# Fitting a minibinder to a charged face of AdhR

How do you hold a surface that mixes opposite charges with greasy patches? Our site on the helix-turn-helix transcriptional regulator AdhR sets arginines and acidic side chains among tyrosines and isoleucines. A side chain buried here gives up water and needs a suitable partner in return.

Here is the target: MTIKEVSERFDLSADTLRYYERIGLIPRVPRNKSGVRDYDEESCQWVQLIKCMRKAGVQIEALIEYVALYRQGDDTVDARRDILAEQRNRLIERMEDMQAALERLNGKIERYDQGLMRSSSGQ

And here is our starting binder, two helices joined by a long loop: GIDLDALSDDELEALFDEIHAPYEAYAKANPPEDAEPEPDDIEDLPLVTQRYWRQMDAILAVLEANRQ

The predicted pose of the binder on its target:
């Protein structure tokens, strides 16, 4: 797949795809005979994974390290797992904080609804 | 401008996303032409893109240094 096709499929700009490759957020993409990027199935799977992880708020430095370790082979399996586990724990903490904020917001909205209903009834 | 060394890792990560998001919107609105040669380095990119990449590179450099 060309970078334009990948850009459209995954809803990422071509500049973002080049930048991700440059900084090691995705592994180097194969080039065809003309020197143009030719995304294979593995490259597309990496684009999808990184897009999902970044959208979930996984730290960019953690993902860069993960990709670098993955490319080193089987000796890094435990280190890779540890990076993912740390990011999982951070995500759980953010989800708990978001849940608490949501409950506070819902409580405030409920008080306004009760006040709006009384104001409508009394006035 | 901003003193990146004064920011925590969480603030640096947030700043990366705050800079990247509006650039991504711009880049989607201004896609490159088909069949153009792939740029080999940052100096081949438009000046606005070069400035944006340099800002993000600076943030990543501090994050990397902090993880050492």
């Amino acid at each position: 797949m060309t970078i334009k096709e990948v850009s459209e499929r995954f809803d990422l700009s071509a500049d973002t795809l080049r930048y991700y490759e440059r900084i090691g957020l995705i592994p180097r993409v194969p080039r065809n005979k003309s020197g143009v990027r030719d995304y294979d199935e593995e490259s597309c799977q990496w684009v999808q994974l990184i897009k999902c992880m970044r959208k979930a708020g996984v730290q960019i430095e953690a993902l860069i390290e993960y990709v670098a370790l993955y490319r080193q082979g089987d000796d890094t399996v435990d280190a890779r797992r540890d990076i993912l586990a740390e990011q999982r724990n951070r995500l759980i903490e953010r989800m708990e904080d978001m849940q608490a904020a949501l409950e506070r917001l819902n409580g405030k909205i409920e008080r306004y609804d009760q006040g709006l209903m009384r104001s409508s009834s009394g006035q | 401008g901003i003193d990146l060394d004064a920011l925590s890792d969480d603030e640096l990560e947030a700043l990366f996303d705050e800079i990247h998001a509006p650039y991504e919107a711009y880049a989607k609105a201004n896609p490159p032409e088909d069949a153009e040669p792939e740029p080999d380095d940052i100096e081949d990119l438009p000046l606005v893109t070069q400035r944006y990449w340099r800002q993000m590179d600076a943030i990543l450099a501090v994050l990397e240094a902090n993880r050492q």

Every structure and binding change we discuss is a computer's prediction, not a laboratory observation. Mutations are always in the binder, and each trial is compared with the parent sequence, the best design up to that point.

## The helix edges and the loop

We begin with E13Q+K28A+R67Q. Binder Glu13, Lys28 and Arg67 form salt bridges with target Arg54, Asp11 and Glu65, respectively. With these mutations, affinity will probably stay put, so we keep the parent. The bridges go, but both glutamines hydrogen-bond to the target, which may compensate.

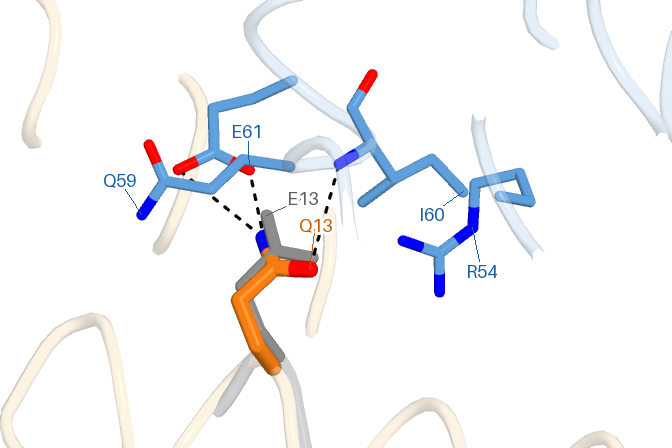
E13Q near target Arg54, Gln59, Ile60 and Glu61, with the old side chain gray, the new one orange and the target blue. Here and below, any dashes link polar atoms that lie close in one sampled model; the description keeps to bonds found in a majority of the models.

Next comes A35P+E36D, at loop positions with no steady target contact. The predicted effect is a tighter hold, and this becomes the parent sequence. Pro35 packs on target Ile3, while Asp36 pairs with target Arg37 and hydrogen-bonds to its backbone. A stiffer loop and a shorter acid may work together.

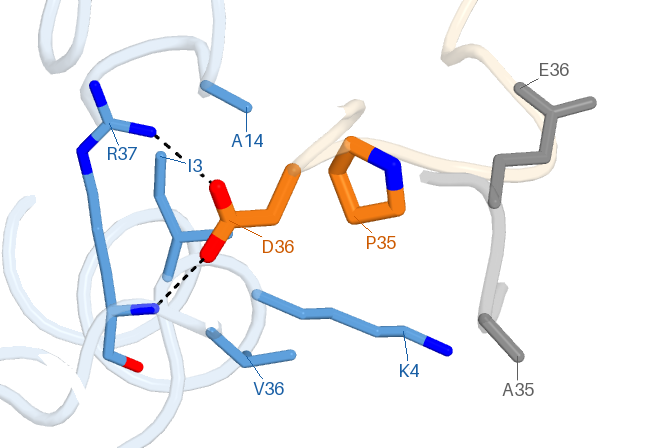
A35P+E36D near target Ile3, Val36 and Arg37.

D17Y+D36E alters the acids paired with target Arg54 and Arg37. This variant should bind far less tightly than the parent. Tyr17 only grazes the arginine, and Glu36 rests on target Val36 instead. Losing both salt bridges is the likely cost.

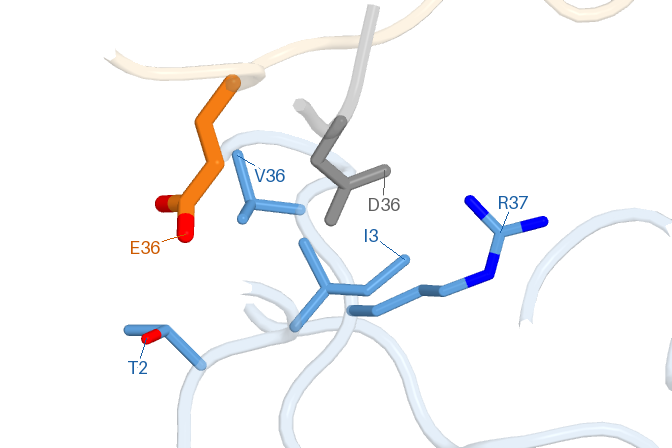
D36E near target Ile3, Val36 and Arg37.

## The two helices

In D9N+M56L, binder Asp9 has no steady partner and Met56 lies against target Tyr19. Following these mutations, the target is predicted to be bound better, and we carry both forward. Leu56 keeps the tyrosine contact, and Asn9 brushes target Glu61. Removing a negative charge near that glutamate may help, though we cannot separate the mutations.

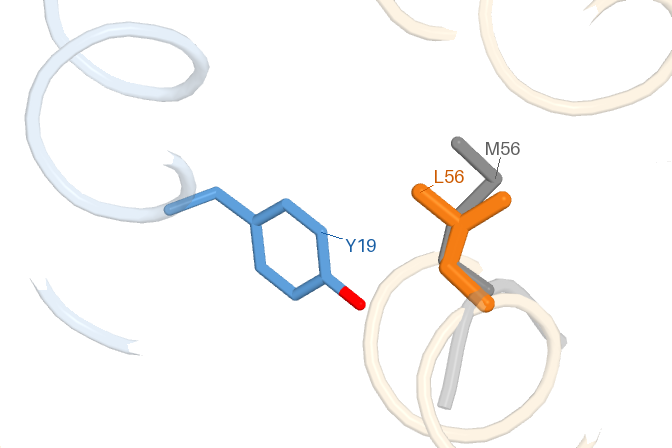
M56L beside target Tyr19.

Now consider D10L+D17S+A27S. Binder Asp10 engages target Gln59 and Arg90, Asp17 pairs with target Arg54, and Ala27 touches target Asp15. The computed outcome is a large loss. Ser27 gains a hydrogen bond to Asp15, but both salt bridges vanish and the binder shifts. That bond seems poor payment for the lost charge pairs.

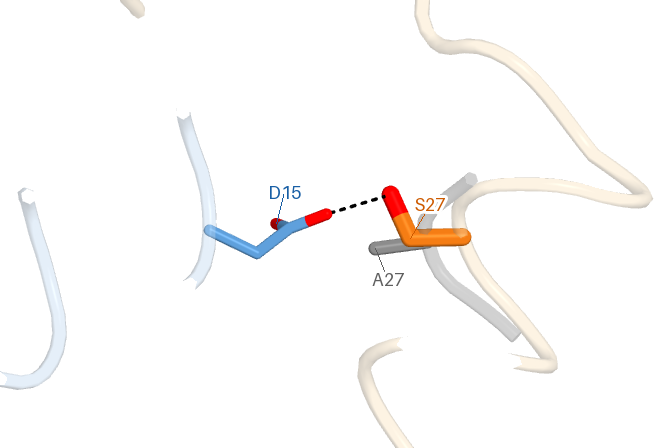
A27S beside target Asp15.

Take E24V+D40N+L56K. Binder Glu24 hydrogen-bonds to target Ser13 and Thr16, Asp40 bridges target Arg18 and Arg37, and Leu56 covers target Tyr19. Affinity will probably fall sharply. Val24 and Asn40 have no steady partners, while Lys56 brings a charge to a hydrophobic contact. Any of these could hurt.

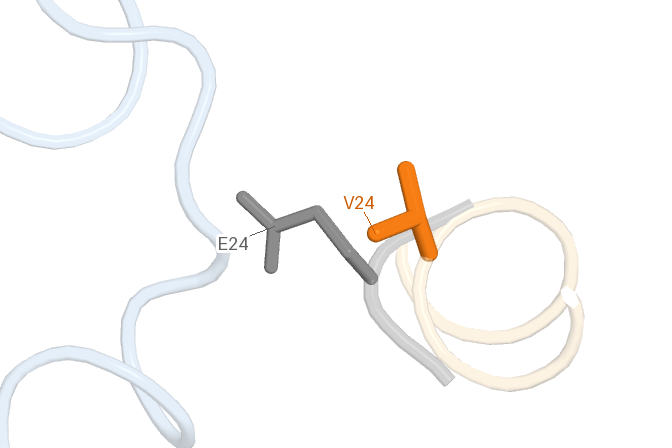
E24V, with no target residue near enough to be drawn.

In H20F+E64K+A65R, only binder His20 starts with a steady contact, a hydrogen bond to target Thr16. The modelled hold is tighter, making this the parent sequence. Phe20 packs on target Tyr20, and binder Tyr23 now hydrogen-bonds to Thr16. Lys64 skims target Glu61, and Arg65 finds no partner. Aromatic packing and more positive charge near an acidic patch are both plausible contributors.

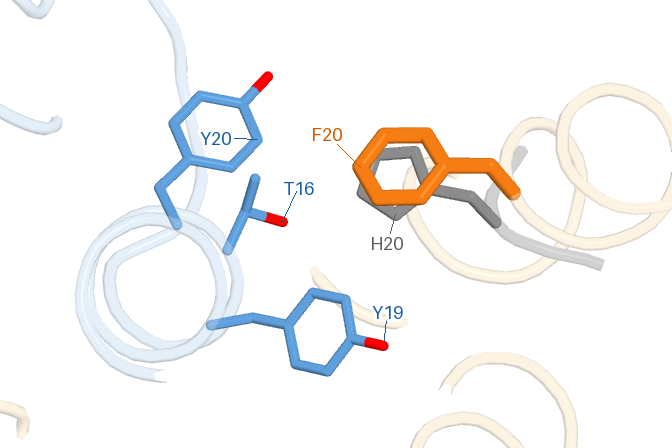
H20F near target Thr16, Tyr19 and Tyr20.

## The first helix and the loop

F16N+P35G replaces the residues lying on target Ile60 and Ile3. The variant is expected to bind much less tightly. Asn16 still reaches the isoleucine, but an amide is a poor substitute for a greasy ring. Gly35 loses its contact and probably loosens the loop.

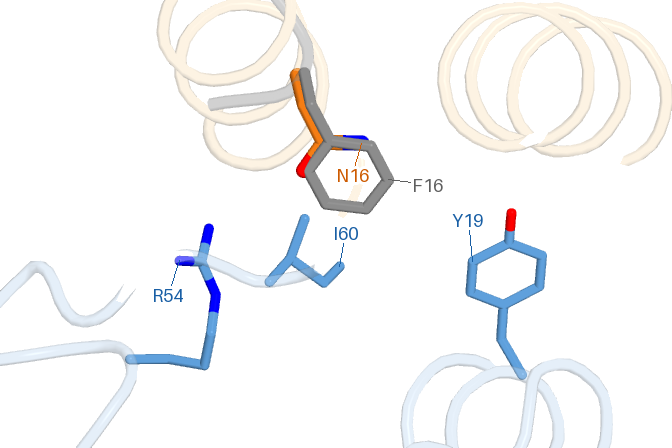
F16N near target Tyr19, Arg54 and Ile60.

With E24Q+D44E, we alter the acid bonded to target Ser13 and Thr16, and another paired with target Arg18. Afterward, the target is predicted to be bound worse. Gln24 makes only glancing contacts, Glu44 has no steady partner, and binder Tyr23 loses its hydrogen bonds to Thr16. Glutamine is nearly glutamate's shape, but its neutral amide may be too weak an acceptor here.

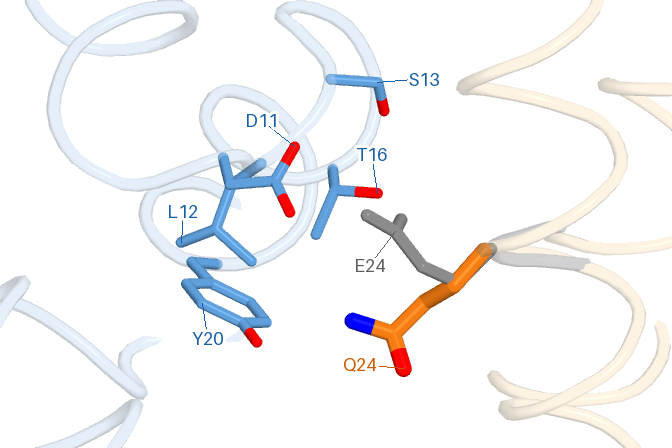
E24Q near target Ser13, Thr16 and Tyr20.

## Around the target's arginines

In D41N+L56K+L63I, binder Asp41 has a backbone hydrogen bond with target Arg18, while the leucines touch target Tyr19 and Glu61. The predicted result is a heavy loss. Asn41 disengages, though Lys56 and Ile63 keep their partners. Lys56 has now appeared in two large losses, suggesting that charge suits this spot poorly.

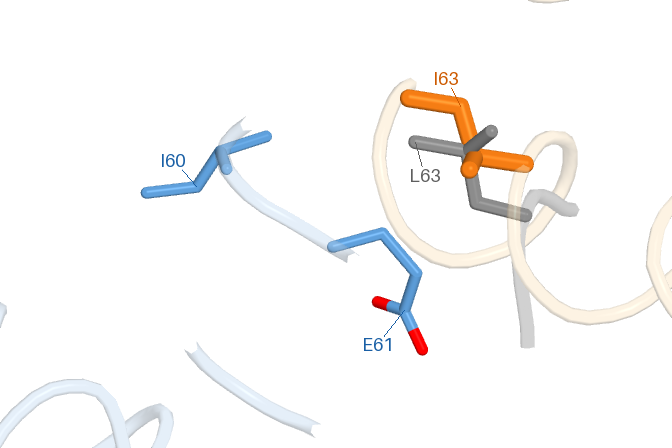
L63I near target Ile60 and Glu61.

Next is E13R+D17E+D41E. Binder Glu13 lies on target Gln59 and Ile60 and bonds to the nearby backbone; Asp17 holds target Arg54, and Asp41 holds target Arg18. Affinity will probably remain about the same, and the parent stays. Arg13 pairs with target Glu61 but approaches target Arg90, which loses its bridge to binder Asp10. Glu41 lets go, while Glu17 keeps Arg54. Position 17 may need charge more than a particular length.

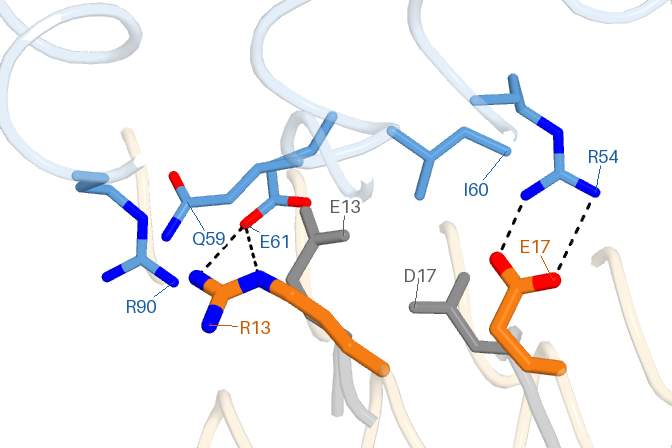
E13R+D17E near target Arg54, Glu61 and Arg90.

E13A+D44S trims that same Glu13 and the acid paired with target Arg18. The computed hold is neither tighter nor looser, so we adopt neither. Ala13 still touches target Gln59, and Ser44 hydrogen-bonds to Arg18. Neither original charge appears essential.

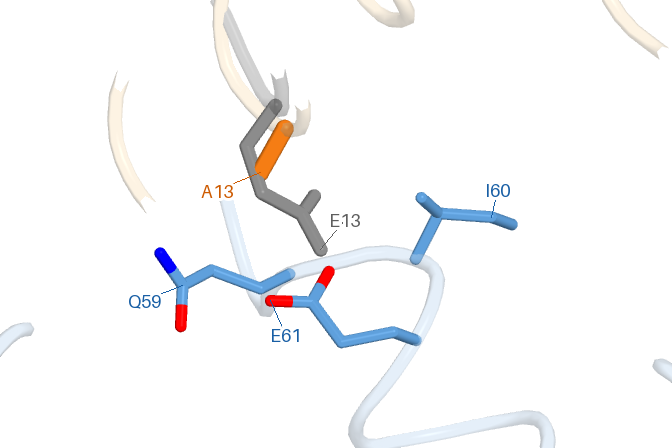
E13A near target Gln59, Ile60 and Glu61.

## The target's amino-terminal region

In E24Q+L45H, binder Glu24 starts bonded to target Ser13 and Thr16, while Leu45 barely reaches target Asp15 and Arg18. This variant should bind less tightly than the parent. His45 is just as peripheral, but Gln24 again loses the hydrogen bonds, as does binder Tyr23. That points toward position 24.

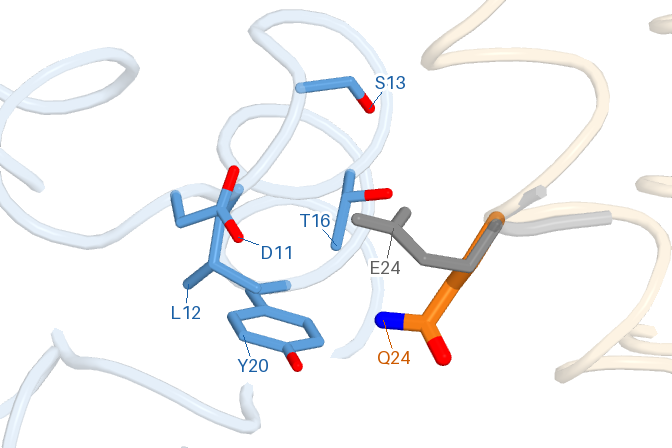
E24Q beside target Leu12, Ser13 and Thr16.

Y23L+D36W replaces the tyrosine bonded to target Asp15 and Thr16, and the acid holding target Arg37. We predict weaker binding. Leu23 has no steady contact. Trp36 spreads over target Ile3, Lys4 and Ala14, but binder Pro32, Pro35 and Pro37 lose their packing. Added bulk apparently cannot repay what is lost.

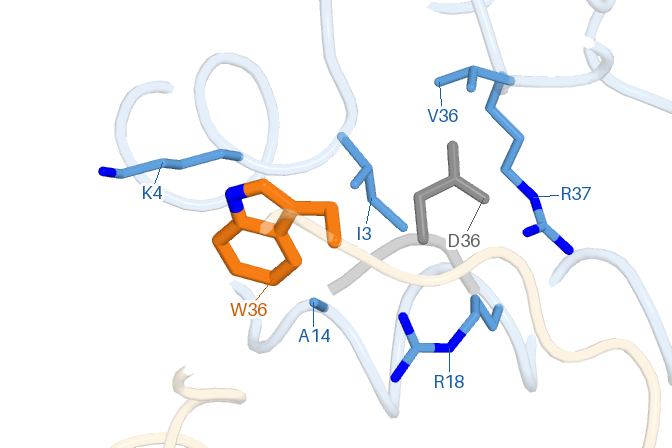
D36W near target Ile3, Lys4, Ala14 and Arg37.

## The second helix and its neighbors

Consider E38L+L60V+R67T. Binder Glu38 grazes target Gly35, Leu60 packs on target Ile23, Ile60 and Ile64, and Arg67 bridges target Glu61 and Glu65. The modelled outcome is a wash, leaving the parent in place. Val60 retains only Ile23, Leu38 settles on target Gly35 and Val36, and Thr67 hydrogen-bonds to Glu61. Gains may be offsetting losses.

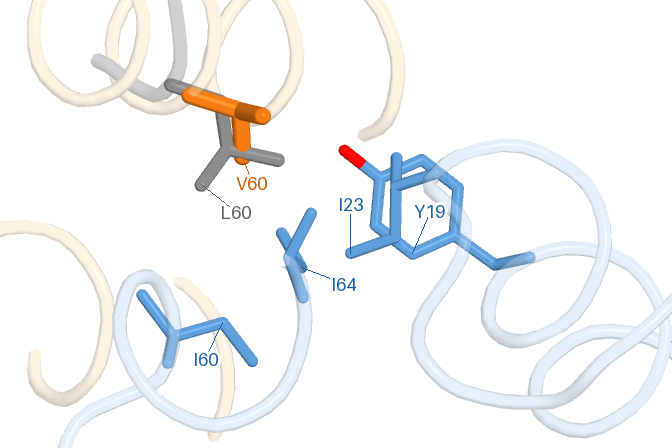
L60V near target Ile23, Ile60 and Ile64.

L60W+K64E changes that leucine and the lysine skimming target Glu61. Affinity will probably decrease. Trp60 lies on target Glu61 and Ile64, abandoning the other isoleucines, and Glu64 has no steady partner. The ring may be too large, and the acid may be unwelcome near the target's glutamates.

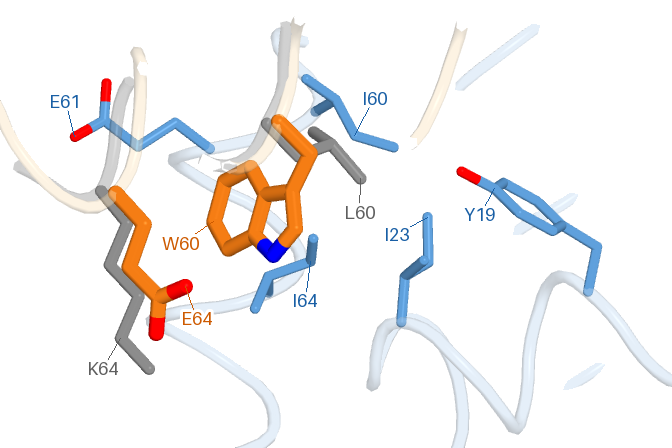
L60W+K64E near target Ile23, Ile60, Glu61 and Ile64.

In E24Q+L56I+D57S, binder Glu24 bonds to target Ser13 and Thr16, Leu56 and Asp57 both engage target Tyr19, and Asp57 also pairs with target Arg22. The predicted hold is looser. Ile56 and Ser57 keep the tyrosine, but the Arg22 bridge goes and Gln24 again loses its bonds. The loss resembles the other E24Q trials, so that mutation could explain it.

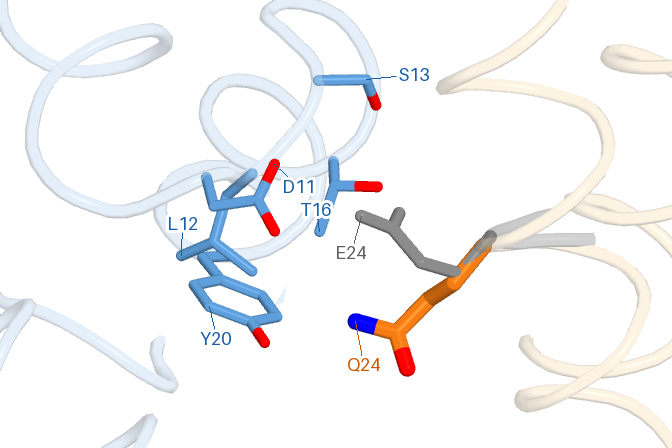
E24Q near target Asp11, Ser13 and Thr16.

K28R+D44G+L56M alters the partners of target Asp11, Arg18 and Tyr19, respectively. This variant should bind about as well as the parent, which we retain. Arg28 preserves the salt bridge, Met56 preserves the packing, and Gly44 makes no steady contact. Again, the acid at 44 looks dispensable.

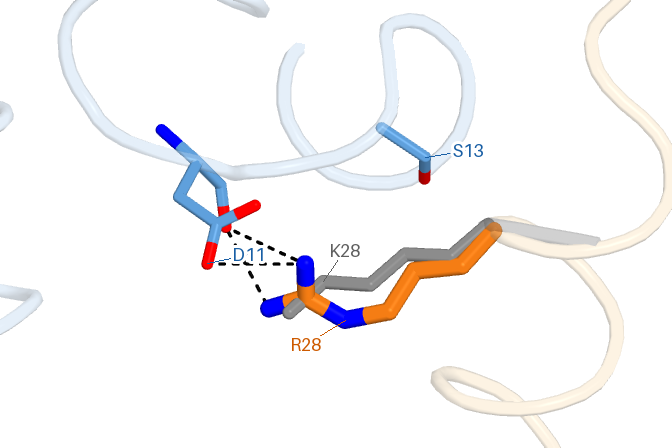
K28R near target Asp11 and Ser13.

In E38I+D57K, binder Glu38 grazes target Gly35, while Asp57 holds target Tyr19 and Arg22. Following these mutations, the target is expected to be bound far worse. Ile38 remains peripheral, but Lys57 loses both the hydrogen bonds and the salt bridge. Placing a positive charge near an arginine is the likeliest problem.

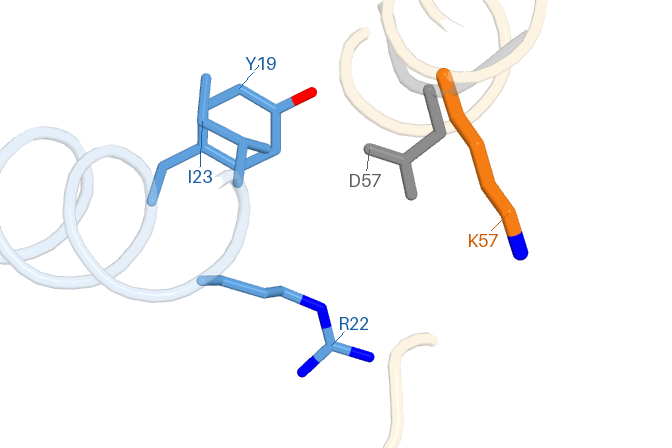
D57K near target Tyr19, Arg22 and Ile23.

## What this surface asks for

The best design combines A35P+E36D, D9N+M56L and H20F+E64K+A65R, and is predicted to bind far better than the starting binder.

Its sequence is: GIDLDALSNDELEALFDEIFAPYEAYAKANPPEDPDPEPDDIEDLPLVTQRYWRQLDAILAVLKRNRQ

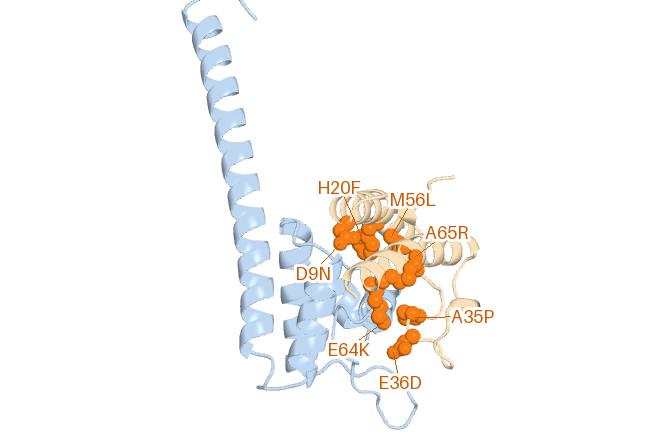
The final complex, with the target pale blue, the binder pale orange and side chains that differ from the start as orange spheres.

Since every trial changes several residues, our advice is inferred. The predictions favor well-placed binder acids: Glu24 for target Ser13 and Thr16, aspartate or glutamate at 17 for target Arg54, and Asp36 for target Arg37. Binder Asp57 suits target Tyr19 and Arg22, though serine may be tolerable. Binder Tyr23 adds hydrogen bonds to target Thr16.

They also favor hydrophobic packing: binder Phe16 on target Ile60, Phe20 on target Tyr20, Pro35 on target Ile3, leucine or methionine at 56 on target Tyr19, and a modest aliphatic side chain at 60. Binder Trp53 lies against target Arg18, Tyr19 and Arg22, but is untested.

Binder positions 13, 28, 44 and 67 appear forgiving despite their polar contacts, so a salt bridge alone does not mark a residue as essential. The predictions argue against removing the acid at 17 or 24, placing lysine at 56 or 57, and putting tryptophan at 36 or 60.